Substitutions in a minibinder directed at an NADPH-dependent FMN reductase

A histidine on a β-strand, with helices and loops around it, marked the site addressed on the target, an NADPH-dependent FMN reductase from Bacteroidota. The binder was a helical minibinder of 70 residues. The structures and binding effects described here, however plausible, were computed rather than measured.

Target sequence: MSMRLLTIGASSSRKSINRAFAIWAGQQFDADLDDVDLNDFEMPIYSEDRQAESGIPSLAHDFKSKIKACDGIIVSFAEHNGSYTAAFKNIIDWVSVIDKELWEQKPMLLLSTSPGRRGGKTLLELAVNDFPLRAGRVCAHFALPSFYANFENGIKDQTIRLEFDIAAGALREAIAASASTSY

Starting binder: SRRREMVAAAAELYRLQYEVLRIGGGDPEGRALLERISELLENIQDQSIESLDEAIEELREAIRELEESQ

In the starting model, binder Y14 lay against that histidine, target H141, and helix 1 of the binder supplied most of the contacts. Each round altered the parent sequence, meaning the best design up to that point. All substitutions were in the binder.

Round 1. R15E reversed the charge of a helix 1 arginine that had no steady contact with the target. After R15E, the binder was predicted to show a large loss in affinity relative to the parent sequence. No reliable bound arrangement emerged, and the substitution was dropped. The contacts did not explain the result.

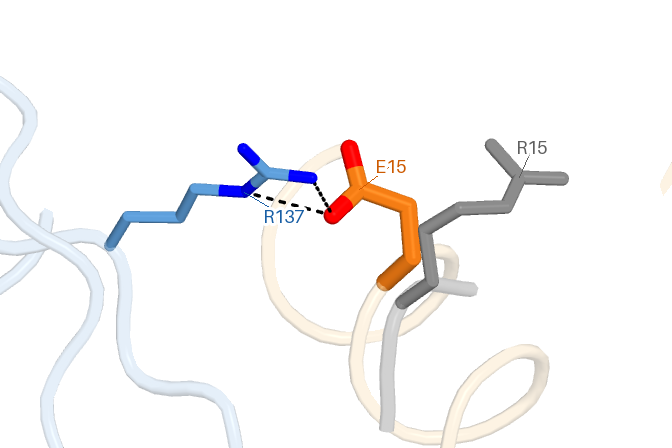
R15E and target R137, with the old side chain in gray, the new one in orange and the target residue in blue. In every panel, a dashed line is a polar contact in that particular model; some don't hold up in repeat predictions, and the text doesn't count them.

Round 2. M6H and A10S were combined in helix 1, where M6 rested on target I166 and A10 grazed it. For this variant, binding was expected to be much weaker than that of the parent sequence, which was retained. The binder could not be placed with confidence. Both substitutions brought polar groups toward an aliphatic side chain, a plausible mismatch, but their effects could not be separated.

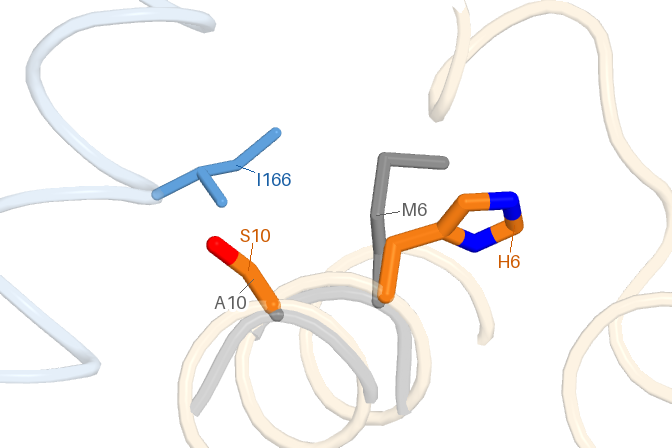
M6H and A10S beside target I166, with the variant overlaid on the parent's pose.

Round 3. V7A shortened a helix 1 valine that lay against target G169. With V7A, the modelled association seemed to deteriorate sharply, and the valine was kept. No dependable complex was obtained. A glycine leaves a hollow on a helix surface, and alanine was probably too small to fill it well.

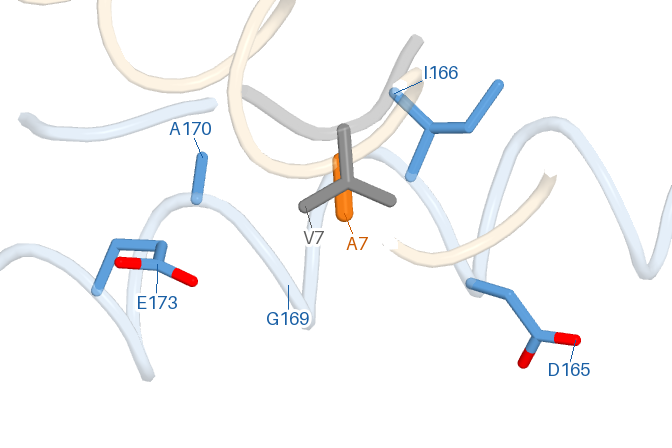
V7A facing target D165, I166, G169, A170 and E173.

Round 4. Y14K replaced the helix 1 tyrosine that covered target C139, A140, H141 and A170 and hydrogen-bonded to the H141 backbone. After Y14K, the binder showed a large computed loss in affinity, so the parent sequence stood. The variant had no well-defined position on the target. A flexible, charged lysine presumably could not replace a broad ring spanning the target's strand and neighboring helix.

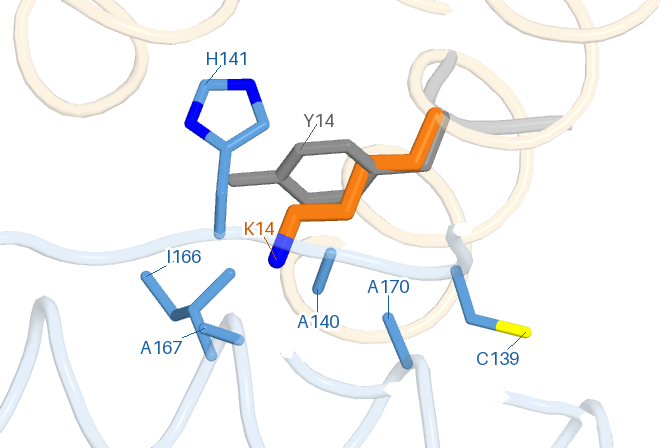
Y14K overlaid on the parent's pose, with target C139, A140, H141 and A170.

Round 5. M6V and L21T put β-branched residues near opposite ends of helix 1. M6 had leaned on target I166, while L21 had only brushed V128, N129 and P132. For this variant, binding was expected to be far weaker than that of the parent sequence, and neither change was kept. Its placement was uncertain. Shorter reach at position 6 or lost hydrophobic surface at position 21 could have been responsible.

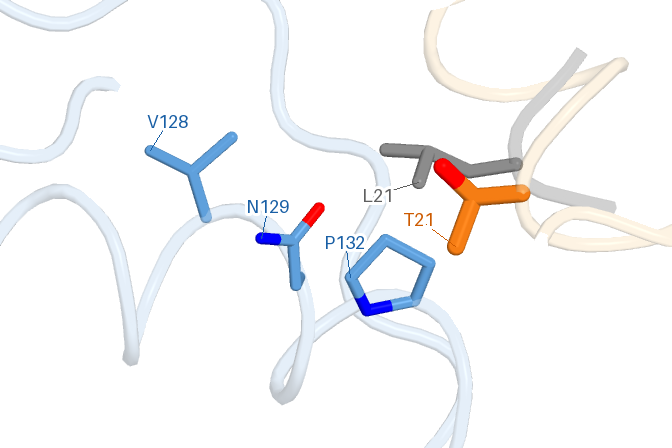
L21T opposite target V128, N129 and P132.

Round 6. Q17I and Q45Y exchanged two glutamines for more hydrophobic residues. Q17, in helix 1, had lightly touched target V128 and H141, and Q45, in helix 2, had rested against L162. With this pair, the predicted association seemed to deteriorate greatly, and the parent sequence remained. No convincing complex resulted. Removal of an amide near target H141 and added bulk near L162 were both possible causes.

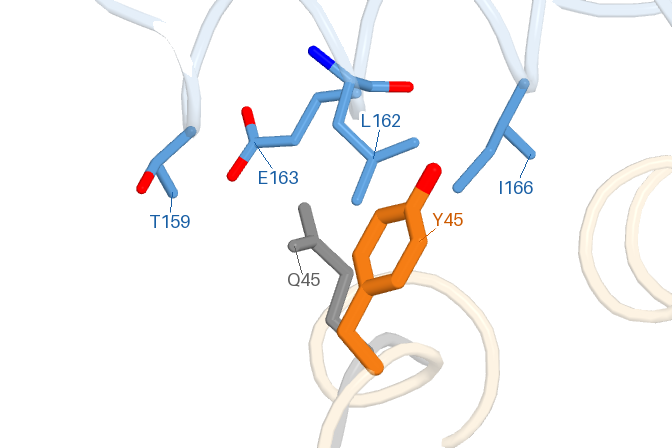
Q45Y overlaid on the parent's pose, near target T159, L162, E163 and I166.

Round 7. L21I replaced the helix 1 leucine that skimmed target V128, N129 and P132 with its isomer. After L21I, the binder was predicted to show a large gain in affinity, and the variant became the parent sequence. I21 sat firmly against the same target residues, although binder A11 lost its contact with E173. Moving the branch closer to the backbone apparently suited this mostly nonpolar patch. Threonine, tried alongside M6V, shared that branching but was smaller and polar.

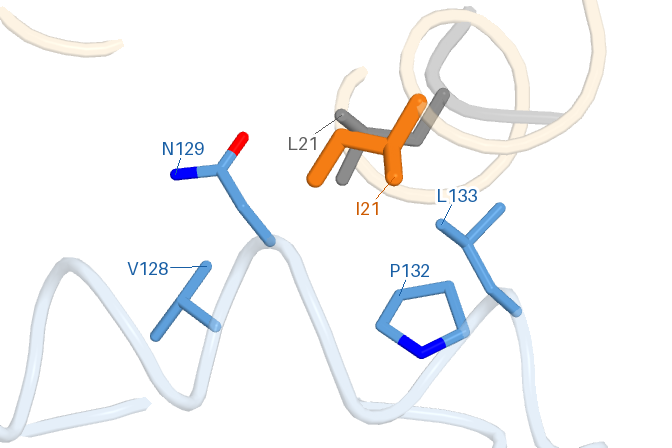
L21I with target V128, N129, P132 and L133.

Round 8. V7S and Y18K were made together in helix 1. V7 had contacted target G169 and E173, while Y18 had hydrogen-bonded to Q105 and lain against P132 and R137. For this variant, binding was expected to be weaker than that of the parent sequence, and it was set aside. The binder adopted a different pose, in which neither new residue steadily engaged the target. Lost packing at either position may have let the helix move.

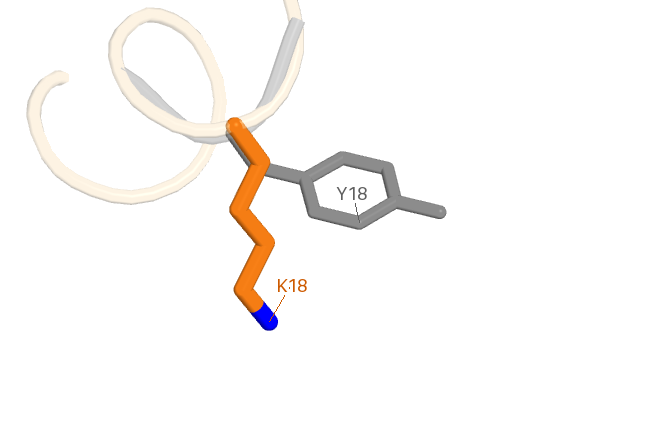
Y18K with the parent overlaid on the variant's pose, and no target residue near enough to draw.

Round 9. A10M lengthened a helix 1 alanine that just reached target I166. With A10M, the computed association seemed to deteriorate severely, and alanine was retained. The variant could not be positioned reliably. The light contact of A10 probably did not indicate spare room, and methionine may have held the helices of binder and target apart.

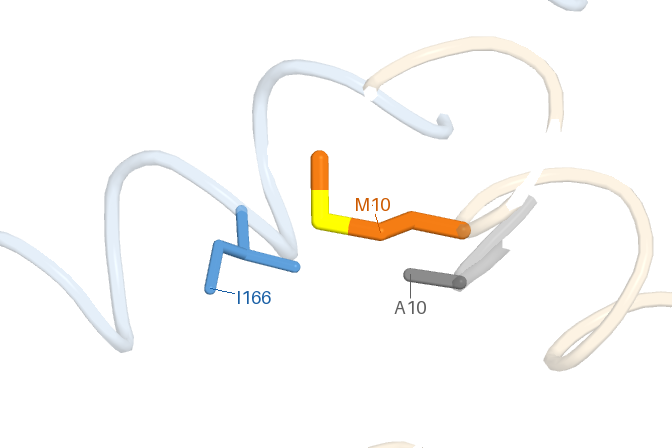
A10M next to target I166.

Round 10. R3A and Y18L altered two helix 1 residues. R3 had formed a salt bridge with target D165, and Y18 had contacted P132 and R137 while hydrogen-bonding to Q105. After these substitutions, the binder showed a large predicted loss in affinity, and both were discarded. No trustworthy arrangement was found. Alanine could not form the salt bridge, nor leucine the hydrogen bond, but which mattered more was unresolved.

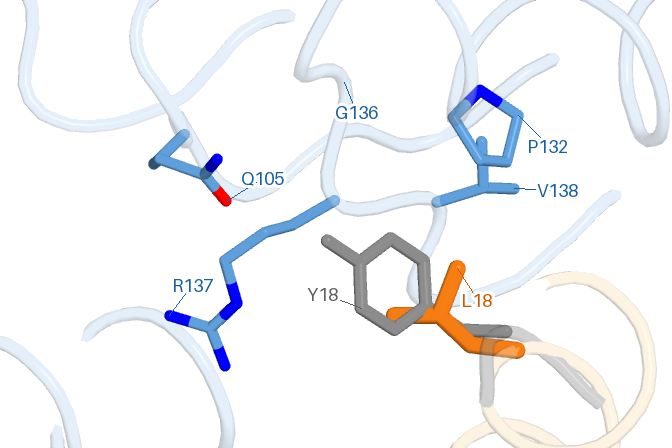
Y18L among target Q105, P132, G136, R137 and V138.

Round 11. A10E and Q17A were paired in helix 1. A10 had grazed target I166, and in this parent Q17 hydrogen-bonded to H141. For this variant, binding was expected to be much weaker than that of the parent sequence, which was kept. The bound geometry was uncertain. A carboxylate crowded against an isoleucine, the removal of the hydrogen-bonding amide, or both could have accounted for this.

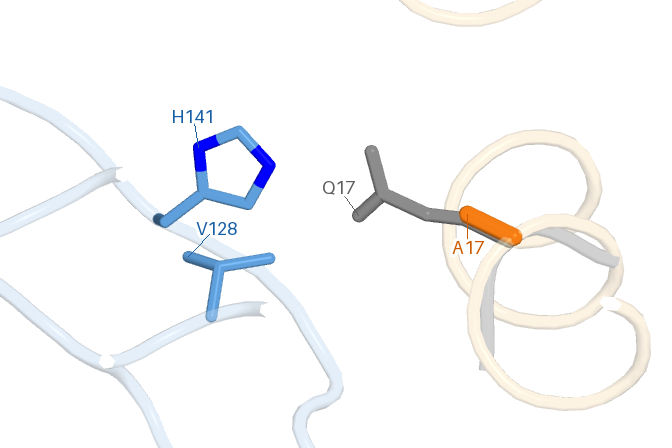
Q17A overlaid on the parent's pose, with target V128 and H141.

Round 12. I44P replaced a helix 2 isoleucine in marginal contact with target I166. With I44P, the modelled association seemed to deteriorate steeply, and the change was not adopted. No credible complex emerged. Because proline lacks the backbone amide hydrogen that a helix relies on, distortion of the binder seemed a likelier cause than loss of so slight a contact.

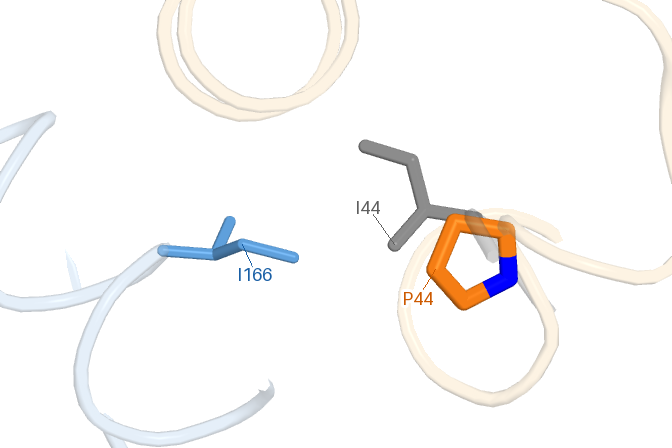
I44P near target I166.

Round 13. A8G and A11L changed two alanines a turn apart in helix 1. A8 had brushed target E173, and A11 had sat against A170. After these substitutions, the binder was computed to show a large loss in affinity, leaving the parent sequence in place. Its position on the target was poorly defined. Leucine may have overfilled the close fit against target A170, or glycine may have loosened the helix.

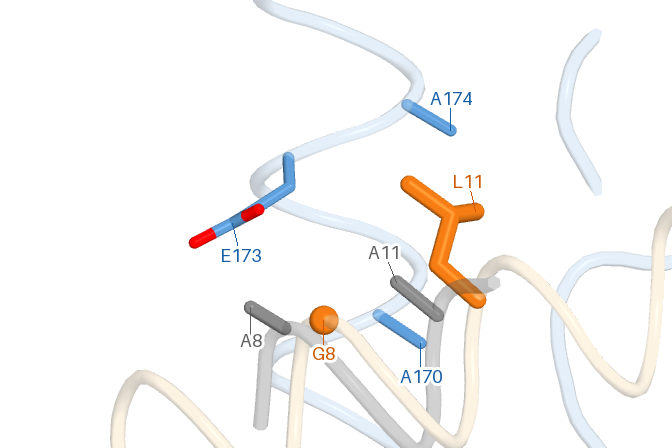
A11L and A8G facing target A170, E173 and A174.

Round 14. M6L and A8R were combined in helix 1, where M6 lay on target I166 and A8 just reached E173. For this variant, binding was expected to be stronger than that of the parent sequence, and both substitutions were carried forward with L21I. L6 still rested on I166, and R8 only grazed E173, so the contacts did not explain the gain. Leucine's lower flexibility or arginine's attraction to the nearby glutamate might have helped, but neither was tested alone.

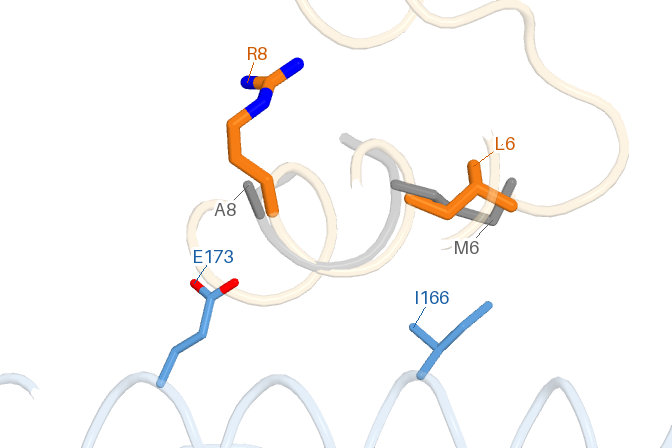
M6L and A8R with target I166 and E173.

Round 15. V7N put an amide in place of the helix 1 valine, which now nestled against target I166, G169 and E173. With V7N, the predicted association seemed to deteriorate greatly, and valine stayed. The binder found no reliable placement. Asparagine was close to valine in size, which suggested that the hollow over the glycine also called for a nonpolar surface.

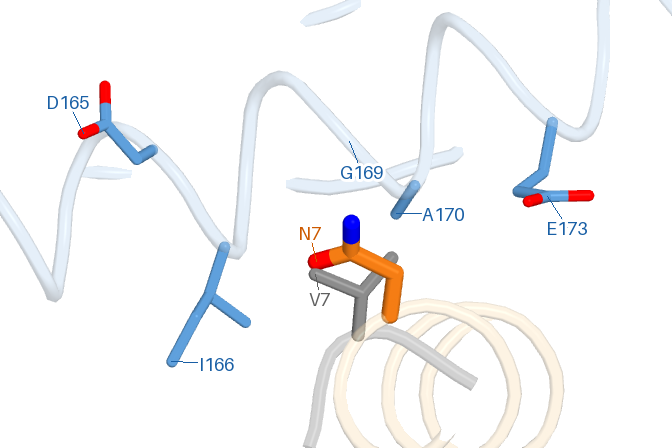
V7N opposite target D165, I166, G169, A170 and E173.

Round 16. V7A was repeated on the current parent sequence, trimming the valine that touched target I166, G169 and E173. After V7A, the binder again showed a large predicted loss in affinity, and the change was dropped. A7 reached only G169. Binder Y14 gained a hydrogen bond to H141, Y18 a contact with G136 and I21 one with L133. However, Y14 left A170, and the hydrogen bonds from binder Q17 to H141 and from Y18 to Q105 disappeared. Valine therefore appeared to help seat the whole helix.

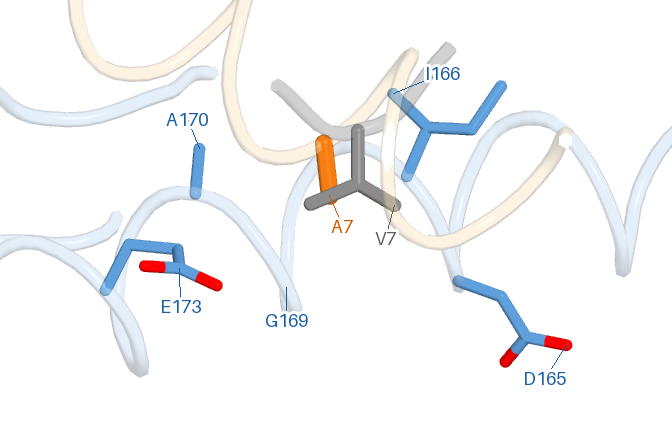
V7A beside target D165, I166, G169, A170 and E173.

Round 17. R15E and Q17R were made together in helix 1. R15 had no persistent target contact, whereas Q17 hydrogen-bonded to target H141. For this variant, binding was expected to be far weaker than that of the parent sequence, which was retained. E15 formed a salt bridge with target R137, and R17 lay on V128 and hydrogen-bonded to N129 instead of H141. Binder R3 gained packing against D165, Y18 gained it against G136, and Y14 added a hydrogen bond to H141. Yet Y14 lost A170, and I21 lost V128 and N129. The long arginine may have displaced I21 from its patch.

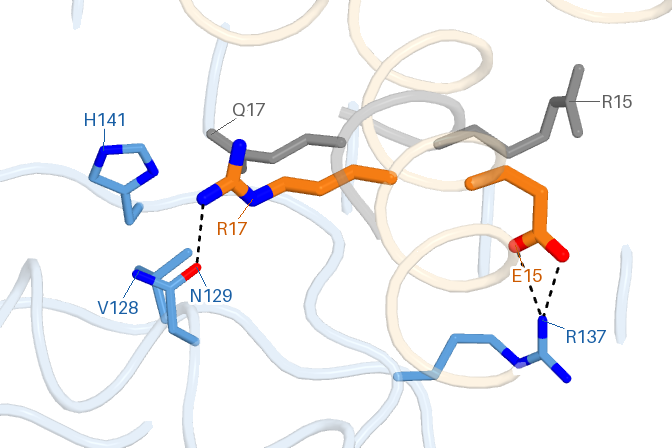
Q17R and R15E with target V128, N129, R137 and H141.

Round 18. R15E was made alone, at the helix 1 arginine that lacked a steady partner on the target. With R15E, the modelled association seemed to hold, and the parent sequence was left unchanged. E15 again formed a salt bridge with target R137, perhaps too exposed to yield a net benefit. This pointed to Q17R, alone or in combination, as the source of the loss in round 17. The contrast with round 1 suggested that tolerance of R15E depended on the rest of the binder.

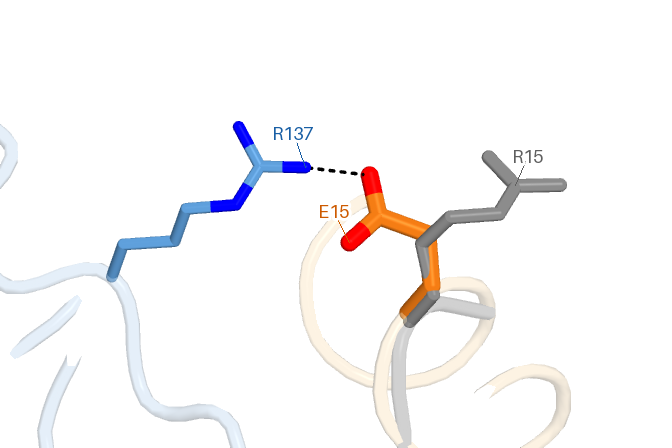
R15E alongside target R137.

The best design was that of round 14, carrying M6L, A8R and L21I. It had a confidently modelled interface and was predicted to bind far more strongly than the starting binder.

Final binder: SRRRELVRAAAELYRLQYEVIRIGGGDPEGRALLERISELLENIQDQSIESLDEAIEELREAIRELEESQ

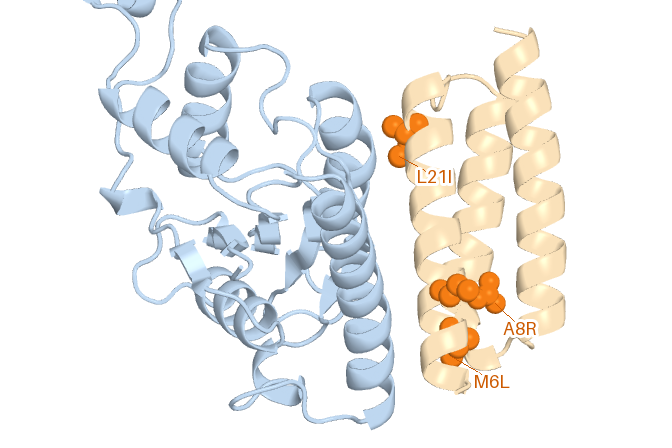
The final complex, with the target in pale blue, the binder in pale orange and the side chains that differ from the start as orange spheres.

Overall, the predictions favored a binder whose helix 1 fitted the target closely. They favored aliphatic side chains of particular shapes: isoleucine at 21 against target V128, N129 and P132, valine at 7 over G169, and leucine at 6 on I166, the last tested only together with arginine at 8. Tyrosine was preferred at 14, across target C139 to H141 and A170. Evidence from paired substitutions also supported tyrosine at 18 for target Q105, P132 and R137, glutamine at 17 for H141, and arginine at 3 for D165. Alanine suited position 10 and probably 11. In helix 2, Q45 lay against target L162, and E42, which was never varied, formed a salt bridge with K121.

The predictions disfavored smaller or polar residues at 7, lysine at 14, bulk at 10 and proline at 44, and, less certainly, leucine at 11 and arginine at 17. They gave no net reward for an added salt bridge to target R137, and favored preserving the packing of binder V7, Y14 and I21 over gaining new polar contacts.